Student: A phenylalanine beside an aspartate stands out in this site on a Knr4/Smi1-like domain-containing protein from Flavobacteriaceae. The target sequence is: MKMPNKIVIQNPNPFSQNEITKLENLTGLTFTLELSTFFKNYAGGKPTIDGKDCQIDIIYQDGWKSSNVLVEIASFLSIQDSWQYISYLQEFRDHFEIPDRYVQVEKLIPIIKLMNATVYYATEGMHAGKIYYVDNGDFGILKISNSLDEFFNKLSPK
The starting minibinder, 88 residues long, is: SRRERIRRLARRFRRFRRDFLRFLQERGEEFEYPEEEPPPKSLEEVLEVLAFRFRYYAPVFERFREEVPEEIRRQFEEIRRMLEELRR

Modelled complex:
Amino acid sequence: MKMPNKIVIQNPNPFSQNEITKLENLTGLTFTLELSTFFKNYAGGKPTIDGKDCQIDIIYQDGWKSSNVLVEIASFLSIQDSWQYISYLQEFRDHFEIPDRYVQVEKLIPIIKLMNATVYYATEGMHAGKIYYVDNGDFGILKISNSLDEFFNKLSPK
Amino acid sequence: SRRERIRRLARRFRRFRRDFLRFLQERGEEFEYPEEEPPPKSLEEVLEVLAFRFRYYAPVFERFREEVPEEIRRQFEEIRRMLEELRR
Repeated sequence: MKMPNKIVIQNPNPFSQNEITKLENLTGLTFTLELSTFFKNYAGGKPTIDGKDCQIDIIYQDGWKSSNVLVEIASFLSIQDSWQYISYLQEFRDHFEIPDRYVQVEKLIPIIKLMNATVYYATEGMHAGKIYYVDNGDFGILKISNSLDEFFNKLSPK
Repeated sequence: SRRERIRRLARRFRRFRRDFLRFLQERGEEFEYPEEEPPPKSLEEVLEVLAFRFRYYAPVFERFREEVPEEIRRQFEEIRRMLEELRR
């Protein structure tokens, strides 16, 4: 993966290889090169464009109609955050109403904090590399990107 | 059970949020969350998050009460009632 030139990452606290390996062992998952590269270079940082905080357009599909909301990026997850955020999906697995049965929540790894939600990366299986929005209060989950590259190209300044 | 009632509240809230945000968007109105919300660690924290969100949505909803479709108004009142019962 490569970060678009317009995005400046402030104050990253990247994962060591040992920390990545520990997360892989704790989750039983094998991280893609894309995910490992993201963790090693950008984890814990905050993206900006032209000195402004970033946001992303989240599109909700409701039958034949859609709606959208711009959601601010709070920061990329740090190693200190990762375990708490992993546990959320697993502990509340039966509460999520997934409109698409292709999502395997046990294969999702948290990567980015939004103001009201968490962004997850699919590590394995037919959905590997896809990016999911998971609401932190209403148990909503939806796919928002097919890759990290696509996700970062969608960021805009606030 | 309490667990089931909180799950039902979250589902109702998600439907209301989707419908109301669409209503606002169609009228060119912006809506932003005021604070960072980490993932809840328990169902009681889910309830706290939803109660906070409702308090934030309420003044915006009241500004548009006479314009919103009846279904959205009914959803809002149902959520208010459910929150009052669960937080009693």
How do they meet?

Tutor: Both binder helices approach that pair, the target's Phe139 and Asp138, while the loop between them runs past the target's Met115 and Tyr88. Every structure and outcome here is computed, and none of these binders has been made or assayed.

Student: What does the binder substitution p.Glu36Trp do? This loop glutamate rests against the target's Ala74 and Met115 and forms a salt bridge with Lys113.

Tutor: Predicted affinity falls sharply. Tryptophan only grazes Met115, and the binder's Arg18 loses its salt bridge to the target's Asp62. The bulky, neutral ring seems unable to replace glutamate's packing or charge.

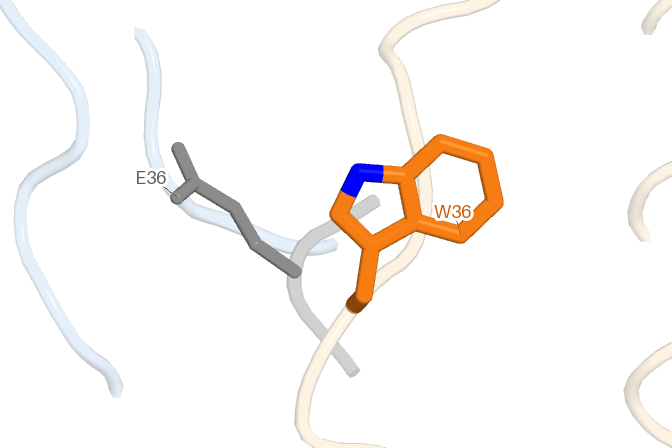
Close-up of p.Glu36Trp, old binder laid onto the new pose, with the old side chain gray and the new orange; target residues, blue elsewhere, are too distant to draw. These views use one predicted model apiece and draw its polar contacts as dashes; the text goes by what most predictions agree on, which may be fewer bonds.

Student: And p.Glu36Asp, at the same spot?

Tutor: The modelled interface deteriorates. Aspartate keeps the salt bridge to the target's Lys113 but loses the packing on Ala74 and Met115, suggesting that reach matters as well as charge.

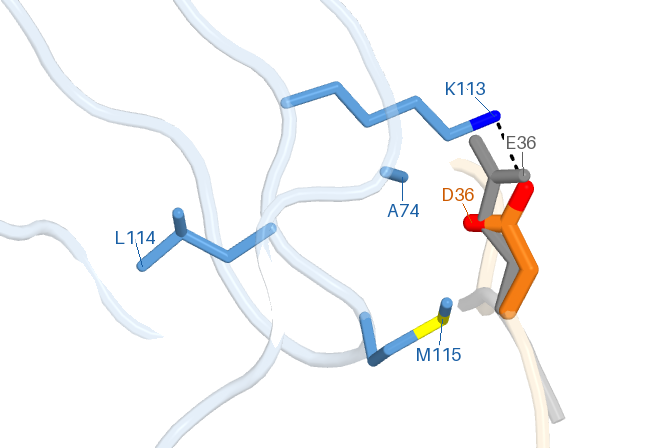
The substitution p.Glu36Asp with the target's Ala74, Lys113, Leu114 and Met115.

Student: What about p.Arg18Gln with p.Val49Tyr? Arg18, in the first helix, pairs with the target's Asp62; Val49, in the second, brushes the target's Asn136 and Gly137.

Tutor: There is a large fall in predicted affinity. Gln18 loses Asp62 and only skims the target's Tyr60, while Tyr49 presses against Asn136 and Gly137. The binder's Glu37 loses its backbone hydrogen bond to the target's Met115. Tyrosine may displace the loop, but either substitution could be responsible.

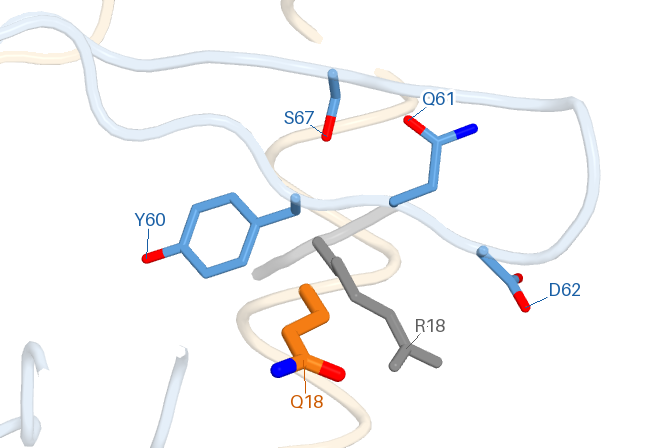
The substitution p.Arg18Gln with the target's Tyr60, Gln61, Asp62 and Ser67.

Student: The loop's Pro38 lightly touches the target's Tyr85 and Asn136. How does p.Pro38Ile fare?

Tutor: Predicted affinity falls. Isoleucine finds no steady contact, and the binder's Arg18 again parts from the target's Asp62. Proline restricts the backbone, so its role may be to shape the loop.

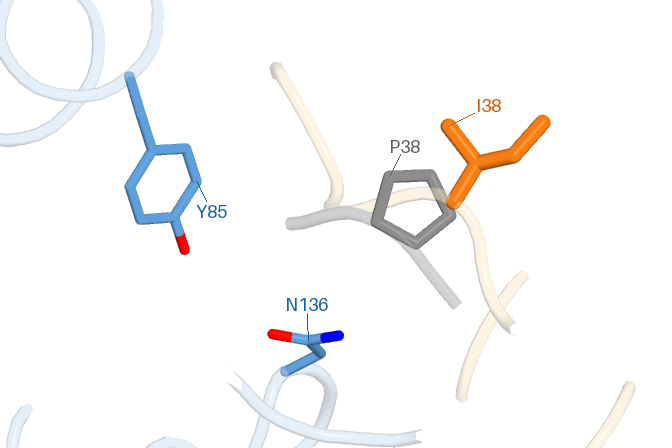
The substitution p.Pro38Ile with the target's Tyr85 and Asn136.

Student: What of p.Tyr33Thr with p.Pro40Gln? In the loop, Tyr33 lies against the target's Asn116, and Pro40 against its Tyr88 and Asn136.

Tutor: The modelled interface deteriorates severely, and the binder can no longer be placed with confidence. Losing both rings may remove packing and stiffness, though their effects cannot be separated.

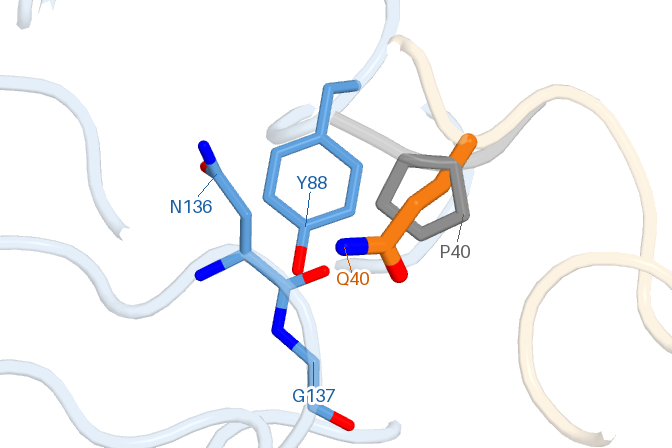
The substitution p.Pro40Gln, laid onto the earlier design's pose, with the target's Tyr88, Asn136 and Gly137.

Student: And p.Gln25Arg with p.Val46Leu? Gln25, in the first helix, hydrogen-bonds to the target's Asn68; Val46, in the second, sits against the target's Phe139.

Tutor: Predicted affinity falls. Arg25 keeps a bond to Asn68's backbone and pairs with the target's Asp57, while Leu46 adds the target's Gly137. However, the binder's Arg14 loses bonds to the target's Glu97 and Asp138, which may outweigh those gains.

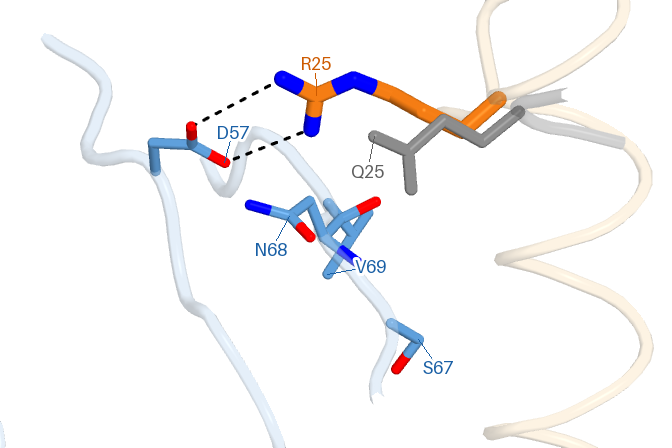
The substitution p.Gln25Arg with the target's Asp57, Ser67, Asn68 and Val69.

Student: What happens with p.Arg14Glu and p.Phe31Pro? Arg14, in the first helix, pairs with the target's Glu97 and hydrogen-bonds to its backbone at Asp138 and Phe139. The loop's Phe31 grazes the target's Val69.

Tutor: The modelled interface deteriorates badly, leaving no reliable placement. Glutamate cannot donate those hydrogen bonds and probably repels this acidic patch, although the proline may also distort the loop.

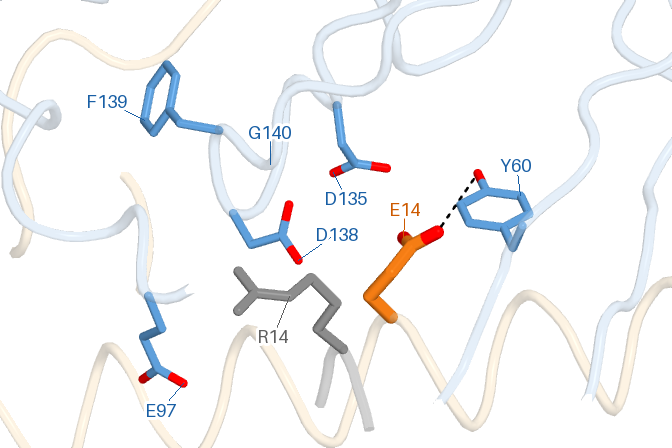
The substitution p.Arg14Glu with target residues including Glu97, Asp135, Asp138 and Phe139.

Student: How about p.Arg18Val with p.Glu35Arg? Arg18 pairs with the target's Asp62, and the loop's Glu35 just reaches the target's Met115.

Tutor: Predicted affinity rises, and this variant replaces the starting design as the running best. Val18 nestles against the target's Tyr60, Lys65 and Ser66, while Arg35 only brushes Met115. Compact nonpolar packing may repay the lost Asp62 salt bridge, but neither substitution is seen alone.

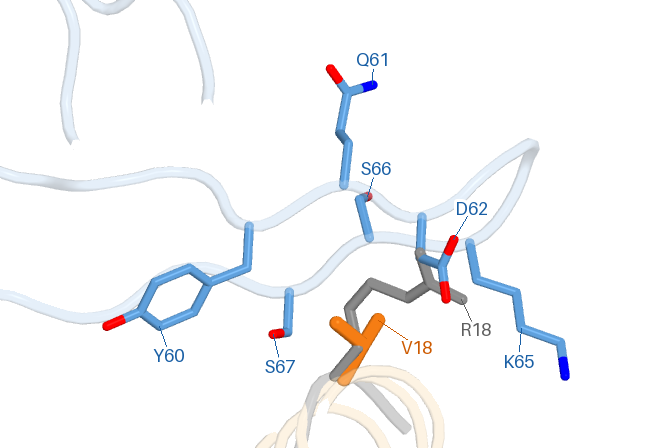
The substitution p.Arg18Val with target residues including Tyr60, Asp62, Lys65 and Ser66.

Student: On that background, what does p.Arg17Lys do? This first-helix arginine leans on and hydrogen-bonds to the target's Tyr60, and forms salt bridges with Asp135 and Asp138.

Tutor: The modelled interface improves, so Lys17 joins the running best. Lysine makes the same contacts, which leaves the gain unexplained; perhaps its smaller charged group fits better beside the aspartates.

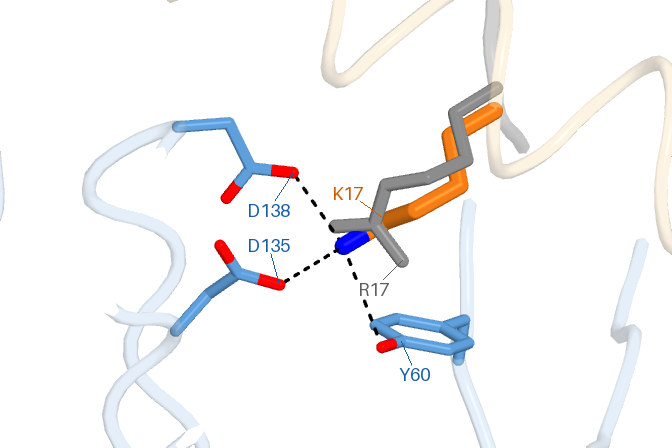
The substitution p.Arg17Lys with the target's Tyr60, Asp135 and Asp138.

Student: And p.Arg22Gln with p.Pro59Arg? Arg22, in the first helix, lies along the target's Lys65 and Ser67; Pro59, in the second, has no steady target contact.

Tutor: Predicted affinity is about the same, and neither is kept. Gln22 touches the same residues and Arg59 finds no partner, so that packing appears not to need a charge.

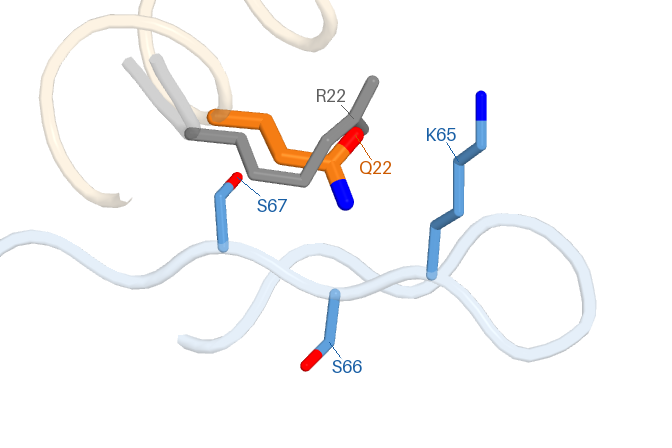
The substitution p.Arg22Gln with the target's Lys65, Ser66 and Ser67.

Student: What about p.Leu21Val with p.Glu36Arg? In the running best, first-helix Leu21 skims the target's Tyr60, Ser67 and Val69, and Glu36 rests on the target's Ala74 and Met115.

Tutor: The modelled interface deteriorates. Val21 grazes only Val69. Arg36 hydrogen-bonds to the target's Tyr85 and the Leu114 backbone, but puts positive charge beside Lys113. Repulsion is a plausible cost, as is shortening the leucine.

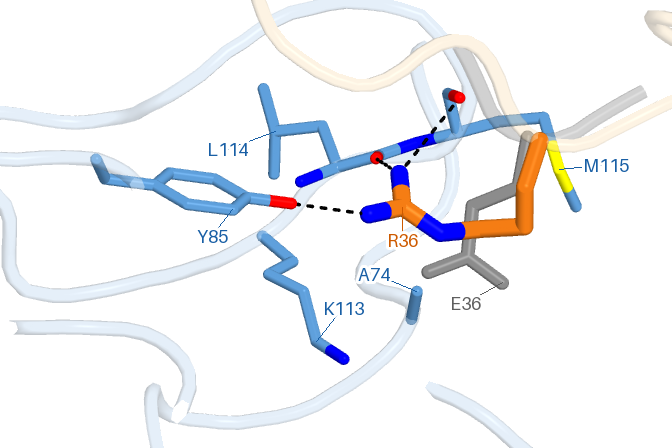
The substitution p.Glu36Arg with the target's Ala74, Tyr85, Lys113, Leu114 and Met115.

Student: The loop's Glu30 makes no lasting target contact. What does p.Glu30Asn do?

Tutor: Predicted affinity holds roughly steady, and the running best stands. Asparagine makes no lasting contact either, so this position probably lies outside the interface.

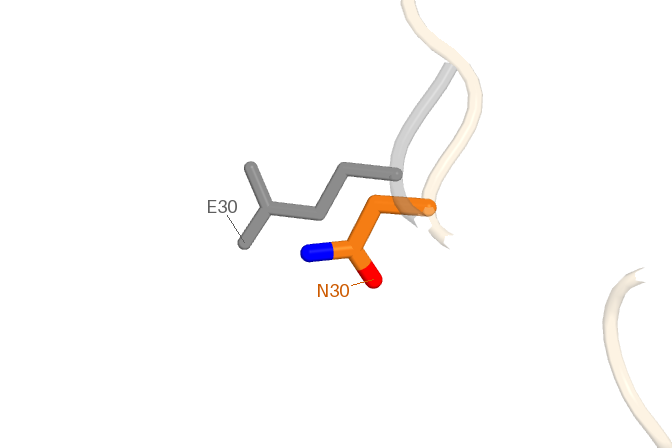
The substitution p.Glu30Asn, with no target residue near enough to draw.

Student: And p.Val49Ile, where the second-helix valine brushes the target's Gly137?

Tutor: The modelled interface is essentially unchanged, so valine stays. Isoleucine only grazes the target's Asn136 and Gly137, apparently adding too little to matter.

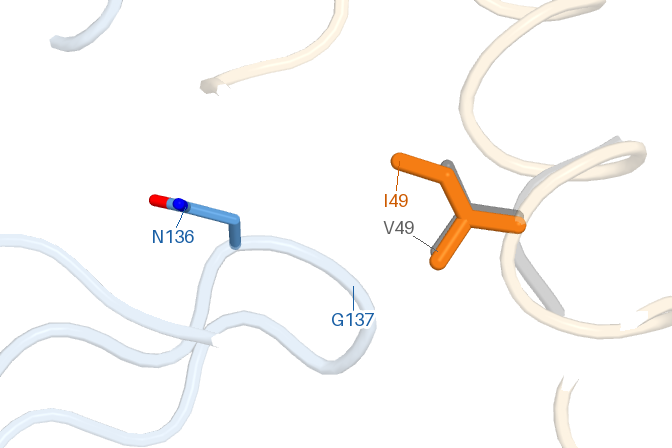
The substitution p.Val49Ile with the target's Asn136 and Gly137.

Student: What of p.Arg3Glu with p.Pro40Phe? Arg3, in the first helix, bonds to the target's Glu91 backbone, pairs with Asp94 and leans on His95. The binder's Pro40 sits against the target's Tyr88 and Asn136.

Tutor: Predicted affinity falls steeply. Glu3 holds only His95, and the binder's Arg7 loses bonds to the target's Glu97 and the Asp94 backbone. Phe40 adds the target's Phe92 and Phe139, so more contact is no guarantee of improvement. An acid facing acids, a reshaped loop, or both could be to blame.

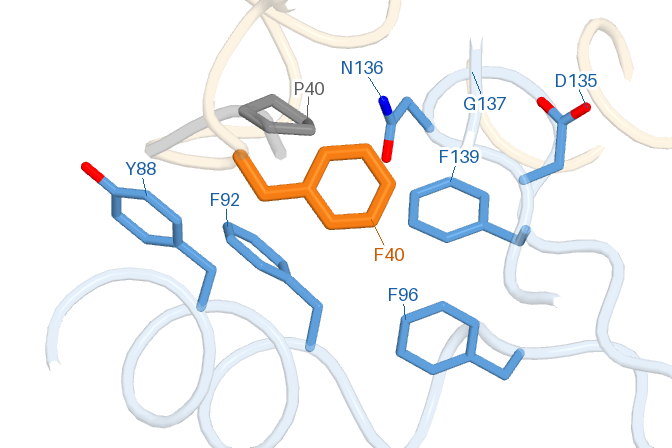
The substitution p.Pro40Phe with target residues including Tyr88, Phe92, Asn136 and Phe139.

Student: How do p.Ala10Leu and p.Tyr33Pro fare together? Ala10, in the first helix, sits on the target's Asp138 and Phe139; the loop's Tyr33 touches and hydrogen-bonds to the target's Asn116.

Tutor: The modelled interface deteriorates greatly. Leu10 also reaches the target's His95, which the binder's Arg3 lets go. Pro33 loses the hydrogen bond and merely skims the target's Val69 and Asn116. Crowding by leucine and loss of the tyrosine are both plausible causes.

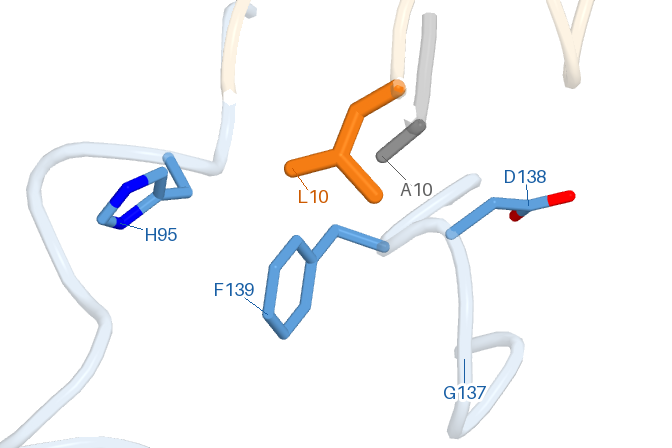
The substitution p.Ala10Leu with the target's His95, Gly137, Asp138 and Phe139.

Student: The loop's Ser42 lightly touches the target's Phe92. What happens with p.Ser42Leu?

Tutor: Predicted affinity falls. Leucine finds no steady contact, and the binder's Tyr33 loses its hydrogen bond to the target's Asn116. Serine often caps the start of a helix, so it may be stabilizing the second one.

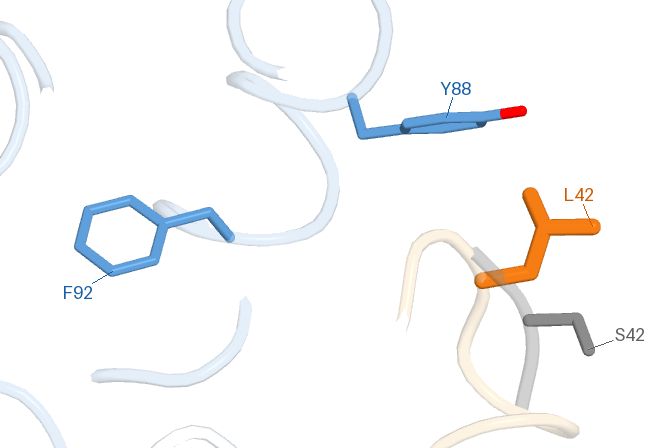
The substitution p.Ser42Leu with the target's Tyr88 and Phe92.

Student: And p.Arg3Lys with p.Pro39Trp? Arg3 engages the target's Glu91, Asp94 and His95, while the loop's Pro39 tucks against the target's Tyr85, Tyr88 and Asn136.

Tutor: The modelled interface deteriorates. Lys3 has only a salt bridge to Glu91. Trp39 keeps Tyr85 but trades Tyr88 and Asn136 for the target's Leu77, Asp81, Lys113 and Thr118. The binder's Lys17 and Val18 also lose interactions with the target's Tyr60. The large ring may shift the binder, though the lysine could contribute.

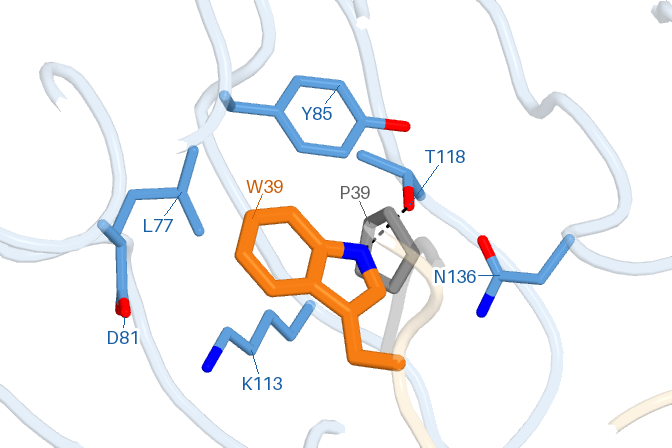
The substitution p.Pro39Trp, old binder laid onto the new pose, with the target's Leu77, Asp81, Tyr85, Lys113, Thr118 and Asn136.

Student: What about p.Lys41Gln? This loop lysine rests against the target's Gln84.

Tutor: Predicted affinity hardly moves, and lysine stays. Glutamine rests on Gln84 too, suggesting that charge matters little there.

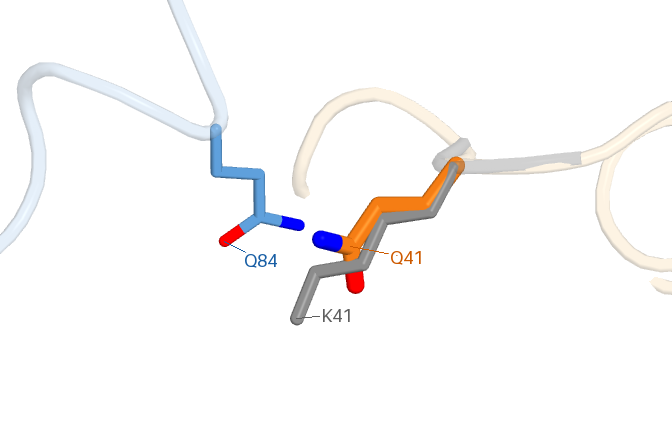
The substitution p.Lys41Gln with the target's Gln84.

Student: Which design is best overall?

Tutor: It is the variant carrying p.Arg17Lys, p.Arg18Val and p.Glu35Arg. Its predicted affinity is far above the starting design's, and its interface is modelled with confidence. The sequence is: SRRERIRRLARRFRRFKVDFLRFLQERGEEFEYPREEPPPKSLEEVLEVLAFRFRYYAPVFERFREEVPEEIRRQFEEIRRMLEELRR

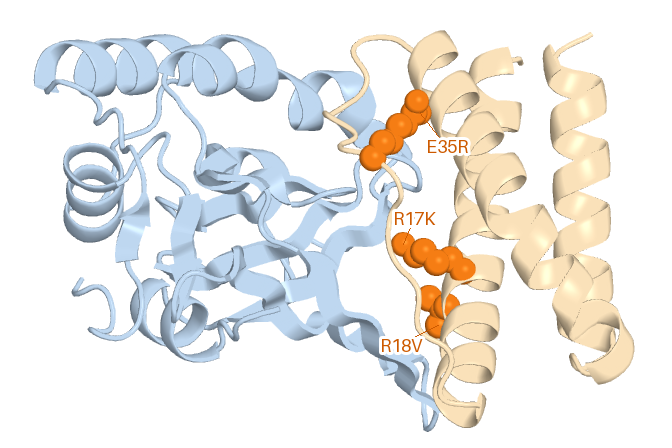
The whole final complex, with the target pale blue, the binder pale orange and side chains that differ from the start as orange spheres.

Student: So what does this target want from a binder?

Tutor: The predictions favor a positively charged first helix facing the target's acids: Arg3, Arg7 and Arg11 toward Asp94 and Glu97, Arg14 on the backbone of Asp138 and Phe139, and lysine at 17 beside Asp135 and Asp138. They also favor compact nonpolar residues, with Ala10 over the target's Phe139 and Val18 against its Tyr60. Of these preferences, only the lysine is isolated by a single substitution; the rest are inferred from contacts or paired changes.

In the binder's loop, they favor glutamate at 36, proline at 38 and serine at 42. Paired changes also point to keeping Tyr33 on the target's Asn116, and Pro39 and Pro40 against its Tyr88 and Asn136. The second helix supplies nonpolar Leu43 and Val46 for the target's Phe92 and Phe139, and Arg53 for its aspartates. Binder positions 22, 30, 41 and 59 tolerate the changes seen, and 49 accepts isoleucine.

The predictions argue against acids facing the acidic patches, positive charge beside the target's Lys113, and bulky rings at binder positions 36, 39, 40 or 49, though most of those warnings come from paired changes. A new contact can come at the cost of established ones elsewhere, so the whole modelled interface has to be weighed.